# An antibody Fv against a HicA family toxin

The binder covered a stretch of β-sheet, adjoining loops and a helical edge on a type II toxin-antitoxin system HicA family toxin from Spirochaetales. All structures and outcomes here were computed and judged at the interface, not measured.

Target: MPSKLTKLIQKMQSQPNNISFDELCYVLEHIGCVKHATGGSHFVFKIPNASLMLSVPKHKPVKATYIRQAFKIFSLEEKLDEED

Starting Fv: VH: EVKLHQSGAELVNPGASVKISCKAPGYTFTDDLMEWVKQRPGHGLEWIGEINTESGETNYNEKFKDKATFTADTSSNTAYMQLSSLTSDDSAVYYCAKDDFDYWGQGTTVTVSS VL: DIELTQSPSSMYASLGERVTITCKASQDLFNILNWFQQKPGKSPKTLIYHALWRHDGVPSRFSGSGSGQDYSLIISSLEFEDMGIYYCLQLYDKPKTFGGGTKLELK

A model of the two together, with the target as the first chain:
């Protein structure tokens, strides 16, 4: 039975144009990101004490390019393989 | 691809006002902010400000708050920038941009006669 | 206001040469920096967004690098069509600000 995290990562992979900001936040925060709002209308998701980060503009829905970036930056495909 | 179409060139007298339009595709018009930028030869690019095309909320660069006024009309998918009390310093090319500056309009040249 | 300092302000380069243009910010931008190309008589065209990511349709010879306050645009092998002016833009804080530009001319 896949976890909520695994189900959302699967949704991000299969439906990158249909991911809400809250869904993205859930995934990134559960893999260890801290969220930071900028004065320039962006959110920064950063793993503390690491170089891994993703910046996402305040746009609805979240553009697919940022979903694809999240996969590359945070190796989300490996999370799916680990749960199998 | 997002295509932004701006209104044509303007030749205007000092002290007058001008209103520049920027039309976006309806499917993206309210998805994000519309940005406005000024370009003068030898002075580079300057951010004038932005409008949330859904809510109408505006943010102006302090330098331009008394010069520029933004509006948006969702029924025509068109954003507008009005420039008031024109001087020779306002002669420039003006751009609209959307989607975090990923897409730019073709530019509108404003020339303020002396 | 966040200042962006581009270097060089202008340069000549040969076809096939590797070109590097830098943009130094007065504070950390958290990679919220875009690169644009403007050819003579044309509007700006986005090349790289958020420091590292190539925009759709941009040739693979263009890449971005950097973090924090120091960012670079790289053209791995210069082509004739790459002549023009290159700008960086920060979107981290308001007012949004541009670098002074780098004019790239064929040698």
């Amino acid at each position: 039975m896949p976890s909520k995290l695994t189900k959302l990562i699967q949704k991000m992979q299969s439906q990158p144009n249909n991911i809400s900001f809250d869904e993205l936040c859930y995934v990134l925060e559960h893999i260890g990101c801290v969220k930071h709002a900028t004065g320039g209308s962006h959110f920064v998701f950063k793993i503390p004490n690491a170089s891994l980060m993703l910046s996402v503009p305040k746009h609805k829905p979240v553009k697919a390019t940022y979903i694809r970036q999240a996969f590359k930056i945070f190796s989300l495909e490996e999370k799916l393989d680990e749960e199998d | 691809e997002v295509k932004l179409h701006q209104s044509g060139a303007e030749l205007v007298n000092p002290g007058a006002s001008v209103k520049i339009s920027c039309k976006a595709p309806g499917y993206t018009f309210t998805d994000d902010l519309m940005e406005w930028v000024k370009q003068r030869p030898g002075h580079g690019l300057e951010w004038i400000g932005e409008i949330n095309t859904e809510s109408g909320e505006t943010n102006y660069n302090e330098k331009f708050k008394d010069k520029a006024t933004f509006t948006a009309d969702t029924s025509s998918n068109t954003a507008y920038m009005q420039l008031s009390s024109l001087t020779s310093d306002d002669s420039a090319v003006y751009y609209c941009a959307k989607d975090d500056f990923d897409y730019w309009g073709q530019g509108t040249t404003v020339t303020v006669s002396s | 206001d966040i200042e962006l300092t581009q270097s060089p302000s202008s340069m000549y380069a040969s076809l096939g040469e590797r070109v590097t243009i830098t943009c130094k910010a007065s504070q950390d931008l958290f990679n919220i920096l875009n690169w644009f190309q403007q050819k003579p008589g044309k509007s700006p065209k986005t090349l790289i967004y958020h420091a590292l990511w190539r925009h759709d349709g941009v040739p693979s010879r263009f890449s971005g690098s950097g973090s924090g306050q120091d960012y670079s645009l790289i053209i791995s092998s210069l082509e004739f069509e790459d002549m023009g002016i290159y700008y960086c833009l920060q979107l981290y804080d308001k007012p949004k600000t541009f670098g002074g530009g780098t004019k790239l001319e064929l040698k």

Numbering is sequential along each chain. Binder residues carry HC (heavy chain) or LC (light chain), and unprefixed residues are the target's. Initially the LC covered the sheet around His42, the Thr38–Ser41 loop and the helix from Thr65 to Ile73, while acidic HC residues faced Lys60 and Lys63. Each trial was compared with the reference, the best design so far.

## The helical edge and the sheet

Trial 1, with HC E54D, LC I32M and LC Y49H, should bind far less avidly than the reference. No reliable pose emerged. The shorter side chains may have fallen short of Lys60, the salt-bridge partner of HC Glu54, and of Thr65 and Gln69, hydrogen-bonded by LC Tyr49.

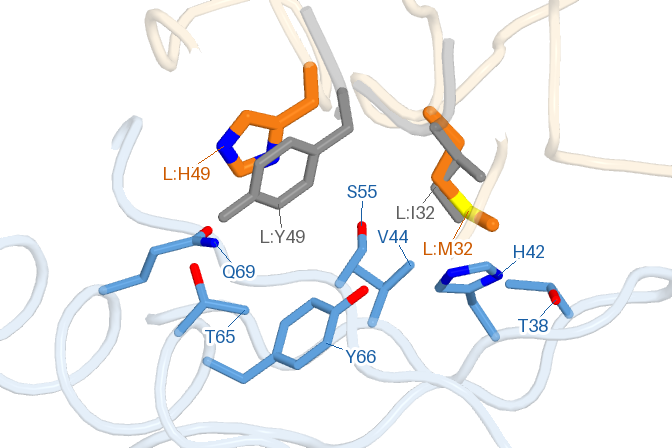
LC I32M and Y49H near His42, Ser55, Thr65 and Gln69, with old side chains gray, new ones orange and target residues blue. The close-ups each come from a single predicted structure, whose polar contacts are dashed; the text counts only contacts that most of the models share.

Trial 2 combined HC D32E, LC F30Y and LC Y92W for a large predicted affinity loss. Its placement was uncertain. LC Phe30 had rested on Val44 and Met53, where a hydroxyl might be unwelcome, and tryptophan may not have reproduced the hydrogen bond from LC Tyr92 to His36.

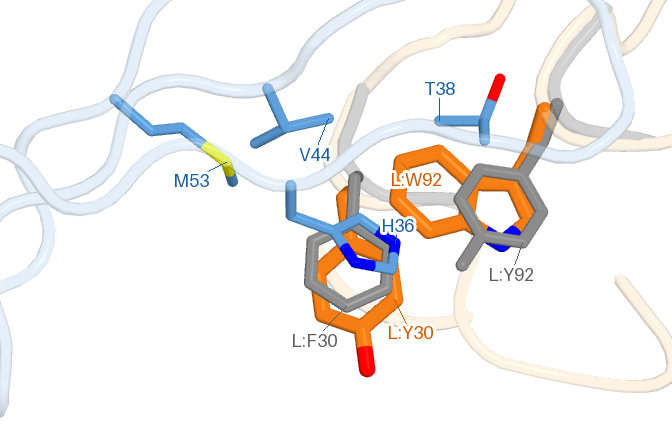
LC Y92W and F30Y, laid onto the earlier pose, near His36, Thr38, Val44 and Met53.

In trial 3, scoring placed LC Y49A with LC H50F far below the reference. The complex could not be modelled dependably. Alanine removed the ring lying against Thr65 and Tyr66, and phenylalanine lacked the nitrogens with which LC His50 had bonded to His42 and the Ser55 backbone.

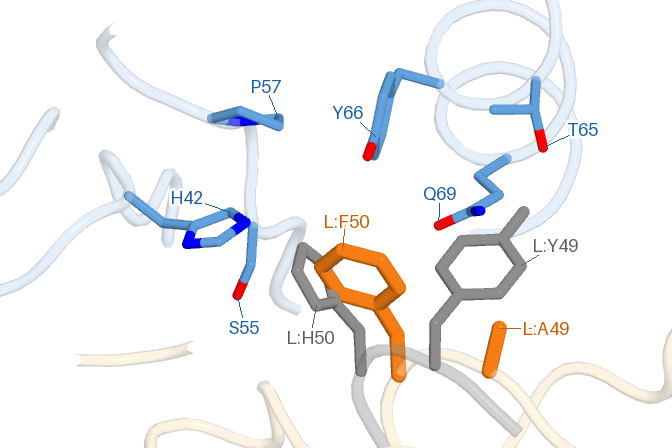
LC H50F and Y49A near His42, Ser55, Thr65, Tyr66 and Gln69.

Trial 4, HC D31E with LC W53L and LC Y92H, was a probable severe impairment. It gave no trustworthy geometry. LC Trp53 had covered Gln69, Lys72 and Ile73 and hydrogen-bonded to Gln69. Leucine offered less surface and no donor, though the other replacements may have shared the blame.

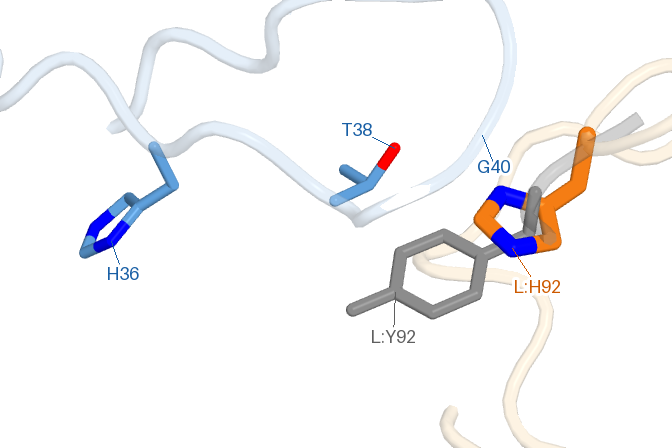
LC Y92H near His36, Thr38 and Gly40.

The trial 5 mutant, HC D99H with LC L91W, should bind much more weakly. Its pose was unresolved. Histidine gave up the charge that paired with Lys63, and tryptophan may have crowded His42, which LC Leu91 had touched.

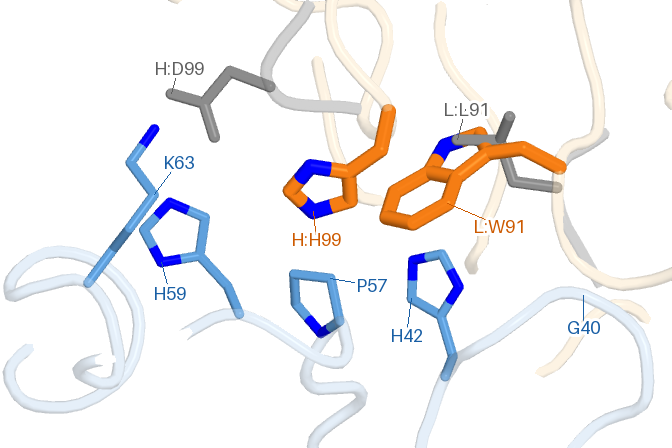
HC D99H and LC L91W, laid onto the earlier pose, near His42, Pro57 and Lys63.

Trial 6 brought LC F30M, Y49N and Y92W, and a predicted affinity loss. Without a credible pose the cause stayed open, but both tyrosines had supplied hydrogen bonds and packing, at the helix and around His36 respectively. The starting design remained the reference.

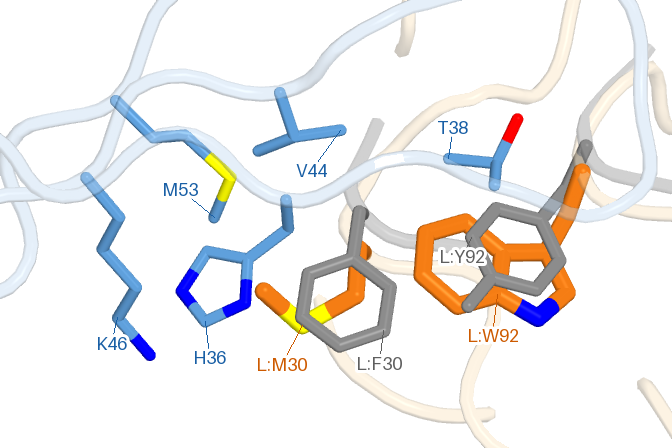
LC Y92W and F30M near His36, Thr38, Val44 and Met53.

## The glycine loop and the neighbouring strands

In trial 7, scoring put LC D93N with LC K94N above the reference, and both were carried forward. LC Asp93 had only grazed the loop, whereas LC Asn93 lay against Gly39 and bonded to its backbone, plausibly because an amide can donate a hydrogen bond. LC Asn94 traded the lysine's contacts with Gly40 and Ser41 for a main-chain bond to Gly39. The gain came although HC Asp31 left His59, and HC Glu54 and HC Asp102 lost their salt bridges.

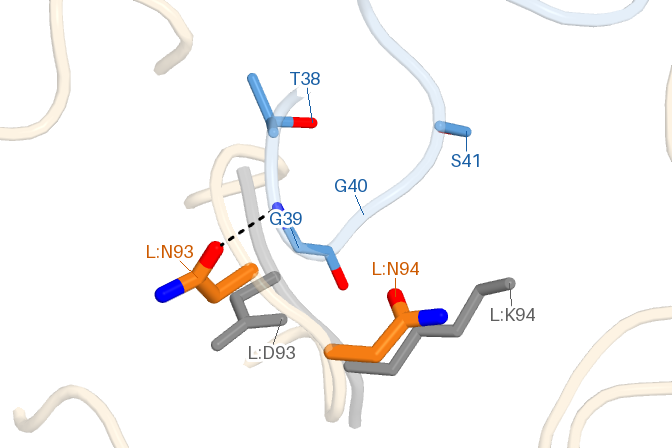
LC K94N and D93N beside Thr38, Gly39, Gly40 and Ser41.

Trial 8, LC F30S with LC I32H, probably impaired binding greatly. No settled pose was found. LC Phe30 had covered His36, Val44 and Met53, and LC Ile32 had met His42 and Ser55, so polar substitutes likely stripped the sheet of hydrophobic cover.

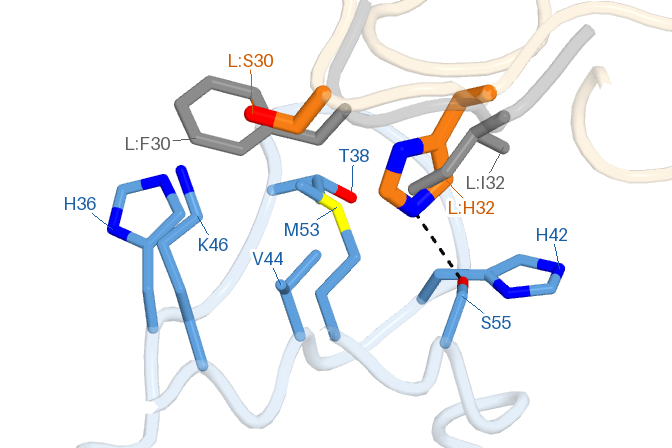
LC I32H and F30S near His36, His42, Val44, Met53 and Ser55.

With LC I32V and LC N93V, the trial 9 mutant should bind less avidly. The smaller LC Val32 kept His42 but lost Ser55, and LC Val93 touched Gly39 without hydrogen-bonding to it. Added contact between LC Leu91 and His42 apparently did not compensate.

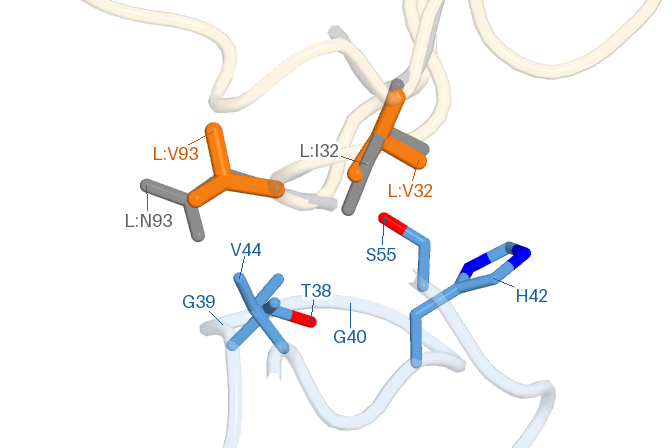
LC I32V and N93V near Gly39, His42 and Ser55.

Trial 10 joined HC D99W, LC Y92S and LC K96H, with a steep predicted drop in affinity. Docking was unreliable. HC Asp99 had been bridging Lys60 and Lys63, which tryptophan could not do, and serine was probably too short to replace LC Tyr92 at His36. LC Lys96 had merely brushed Ser41.

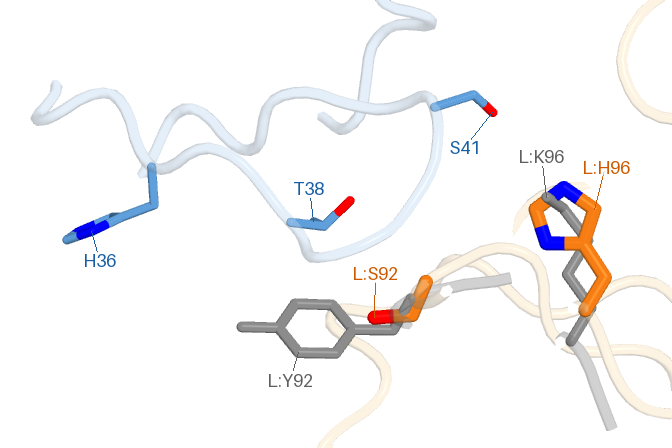
LC Y92S and K96H near His36, Thr38 and Ser41.

In trial 11, LC F30M with LC I32L scored above the reference and replaced it. LC Met30 kept His36 and Val44 while exchanging Met53 for Lys46, and LC Leu32 retained His42 and Ser55. LC Leu91 gained contact with His42 as LC His50 lost its hydrogen bond there. These hydrophobic shapes perhaps fitted the sheet better, though neither was tested alone. The result suggested that methionine had not by itself caused the loss in trial 6.

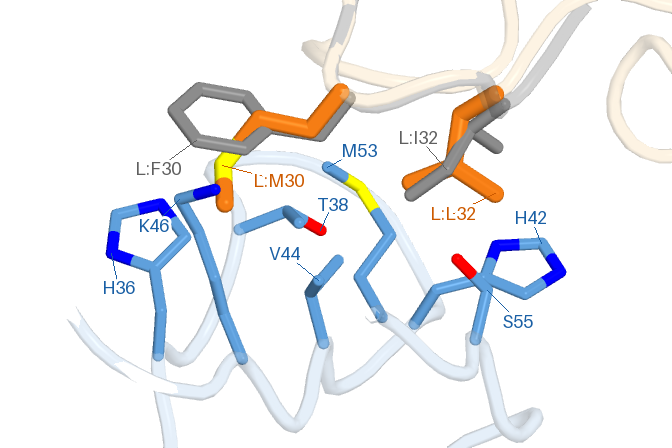
LC F30M and I32L near His36, His42, Val44, Lys46 and Ser55.

## The rim and the centre

Trial 12, HC L33P with LC R54L, was a probable impairment. HC Leu33 had skimmed Ser41, whereas the proline met His59, and HC Asp100 gained packing against His42. LC position 54 stayed clear of the target. These contacts did not explain the decline.

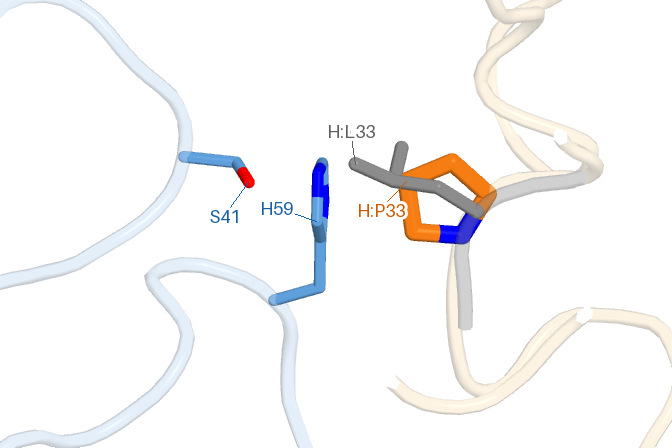
HC L33P near Ser41 and His59.

The trial 13 mutant, HC D32A with LC L32N and LC N94Q, should bind far less tightly. Its orientation was uncertain. HC Asp32 had hardly engaged His59 and LC Asn94 had bonded through its main chain, making the polar substitute for LC Leu32, over His42 and Ser55, a plausible suspect.

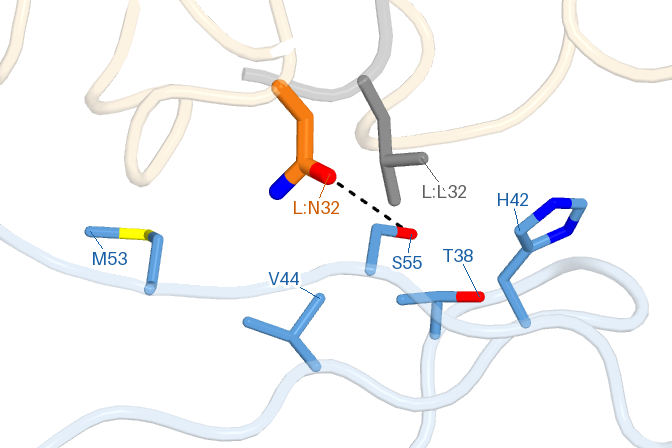
LC L32N near His42, Val44 and Ser55.

Trial 14 made HC D99Q, LC L32V and LC N93G, for a large predicted affinity loss. HC Gln99 touched Pro57 instead of pairing with Lys63, and LC Val32 lost His42 and only grazed the sheet. LC positions 93 and 94 both lost their bonds to Gly39. A new hydrogen bond from HC Asp100 to Tyr66 seemingly could not offset this.

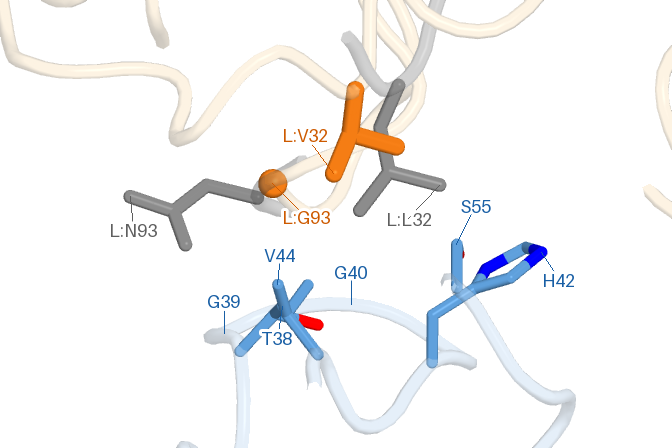
LC L32V and N93G near Gly39, His42, Val44 and Ser55.

In trial 15, scoring placed LC N93D with LC N94K below the reference. Restoring these starting residues left contact with Gly39 and Gly40 but removed both positions' hydrogen bonds to Gly39. Although LC Leu32 gained Thr38, the result supported the reading of trial 7.

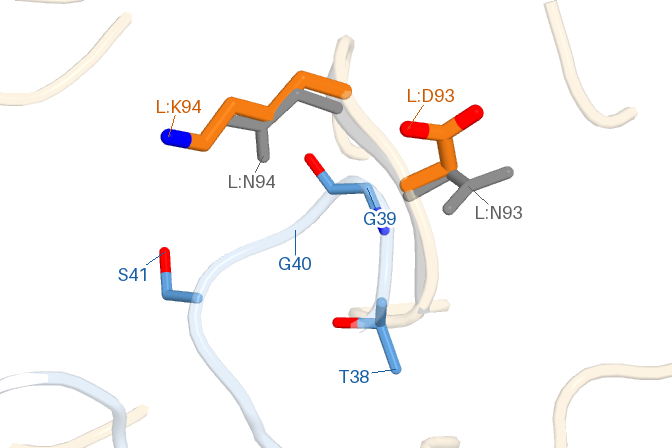
LC N93D and N94K beside Thr38, Gly39, Gly40 and Ser41.

Trial 16, LC L32N, H50Y and K96Y, was probably a major impairment. No dependable pose resulted. Asparagine again displaced hydrophobic cover from the sheet, and tyrosine may have been too large for the space LC His50 occupied against Ser55 and Tyr66.

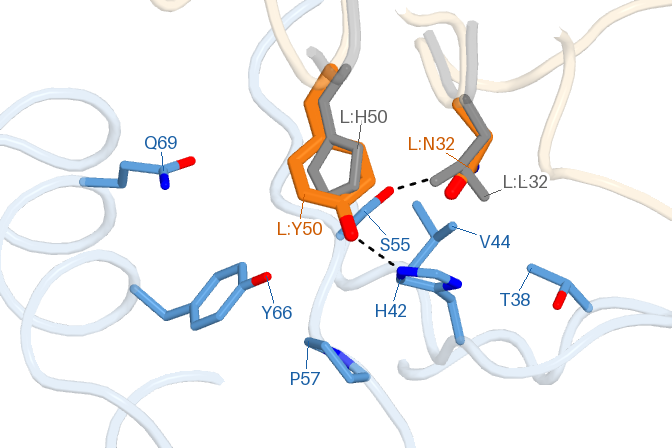
LC H50Y and L32N near His42, Ser55 and Tyr66.

The trial 17 mutant, HC D102G with LC L52I and LC N94Y, should bind more avidly, and it became the reference. LC Tyr94 kept the main-chain bond to Gly39 and added packing against Gly40 and Ser41, plausibly because a flat ring suits exposed backbone. The other replacements made no lasting target contact, though indirect effects were possible. HC Asp31, HC Asp32 and HC Asp100 gained contact with Pro61, Lys63 and His42 respectively, while LC Tyr92 lost its backbone bond to Gly39.

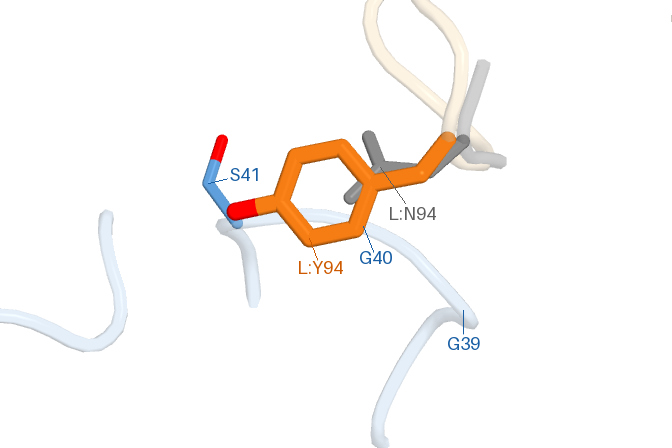
LC N94Y beside Gly39, Gly40 and Ser41.

## The interface as a whole

The trial 17 design was the best overall, with a confidently modelled interface and far better predicted binding than the start. It carried HC D102G and LC F30M, I32L, L52I, D93N and K94Y.

Final Fv: VH: EVKLHQSGAELVNPGASVKISCKAPGYTFTDDLMEWVKQRPGHGLEWIGEINTESGETNYNEKFKDKATFTADTSSNTAYMQLSSLTSDDSAVYYCAKDDFGYWGQGTTVTVSS VL: DIELTQSPSSMYASLGERVTITCKASQDLMNLLNWFQQKPGKSPKTLIYHAIWRHDGVPSRFSGSGSGQDYSLIISSLEFEDMGIYYCLQLYNYPKTFGGGTKLELK

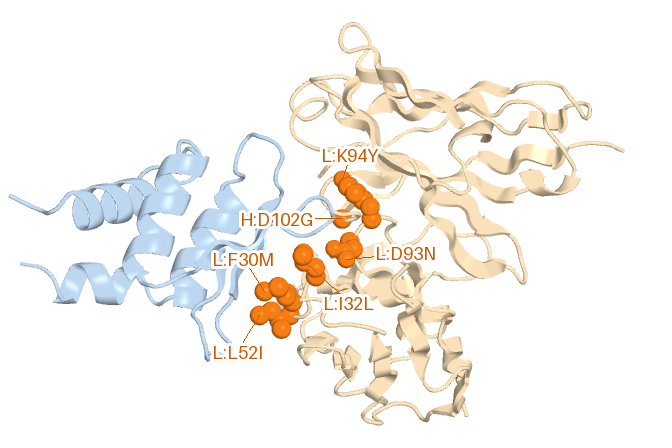
The final complex, with the target pale blue, the binder pale orange and side chains that differ from the start as orange spheres.

The predictions favored hydrophobic cover on the sheet around His36, His42 and Val44, supplied by LC Met30, LC Leu32 and LC Leu91. At the glycine loop they favored an amide at LC 93, bonding to the Gly39 backbone, flanked by LC Tyr92 and LC Tyr94. The best designs kept LC Tyr49, LC His50 and LC Trp53 along the helix, and an acid at HC 99 facing Lys63.

The predictions argued against small or polar side chains at LC 30 and 32, losing the Gly39 hydrogen bonds, neutralizing HC Asp99, and replacing the rings at LC 49, 50, 53 and 92. Because every trial combined replacements, these preferences remained inferences about individual positions.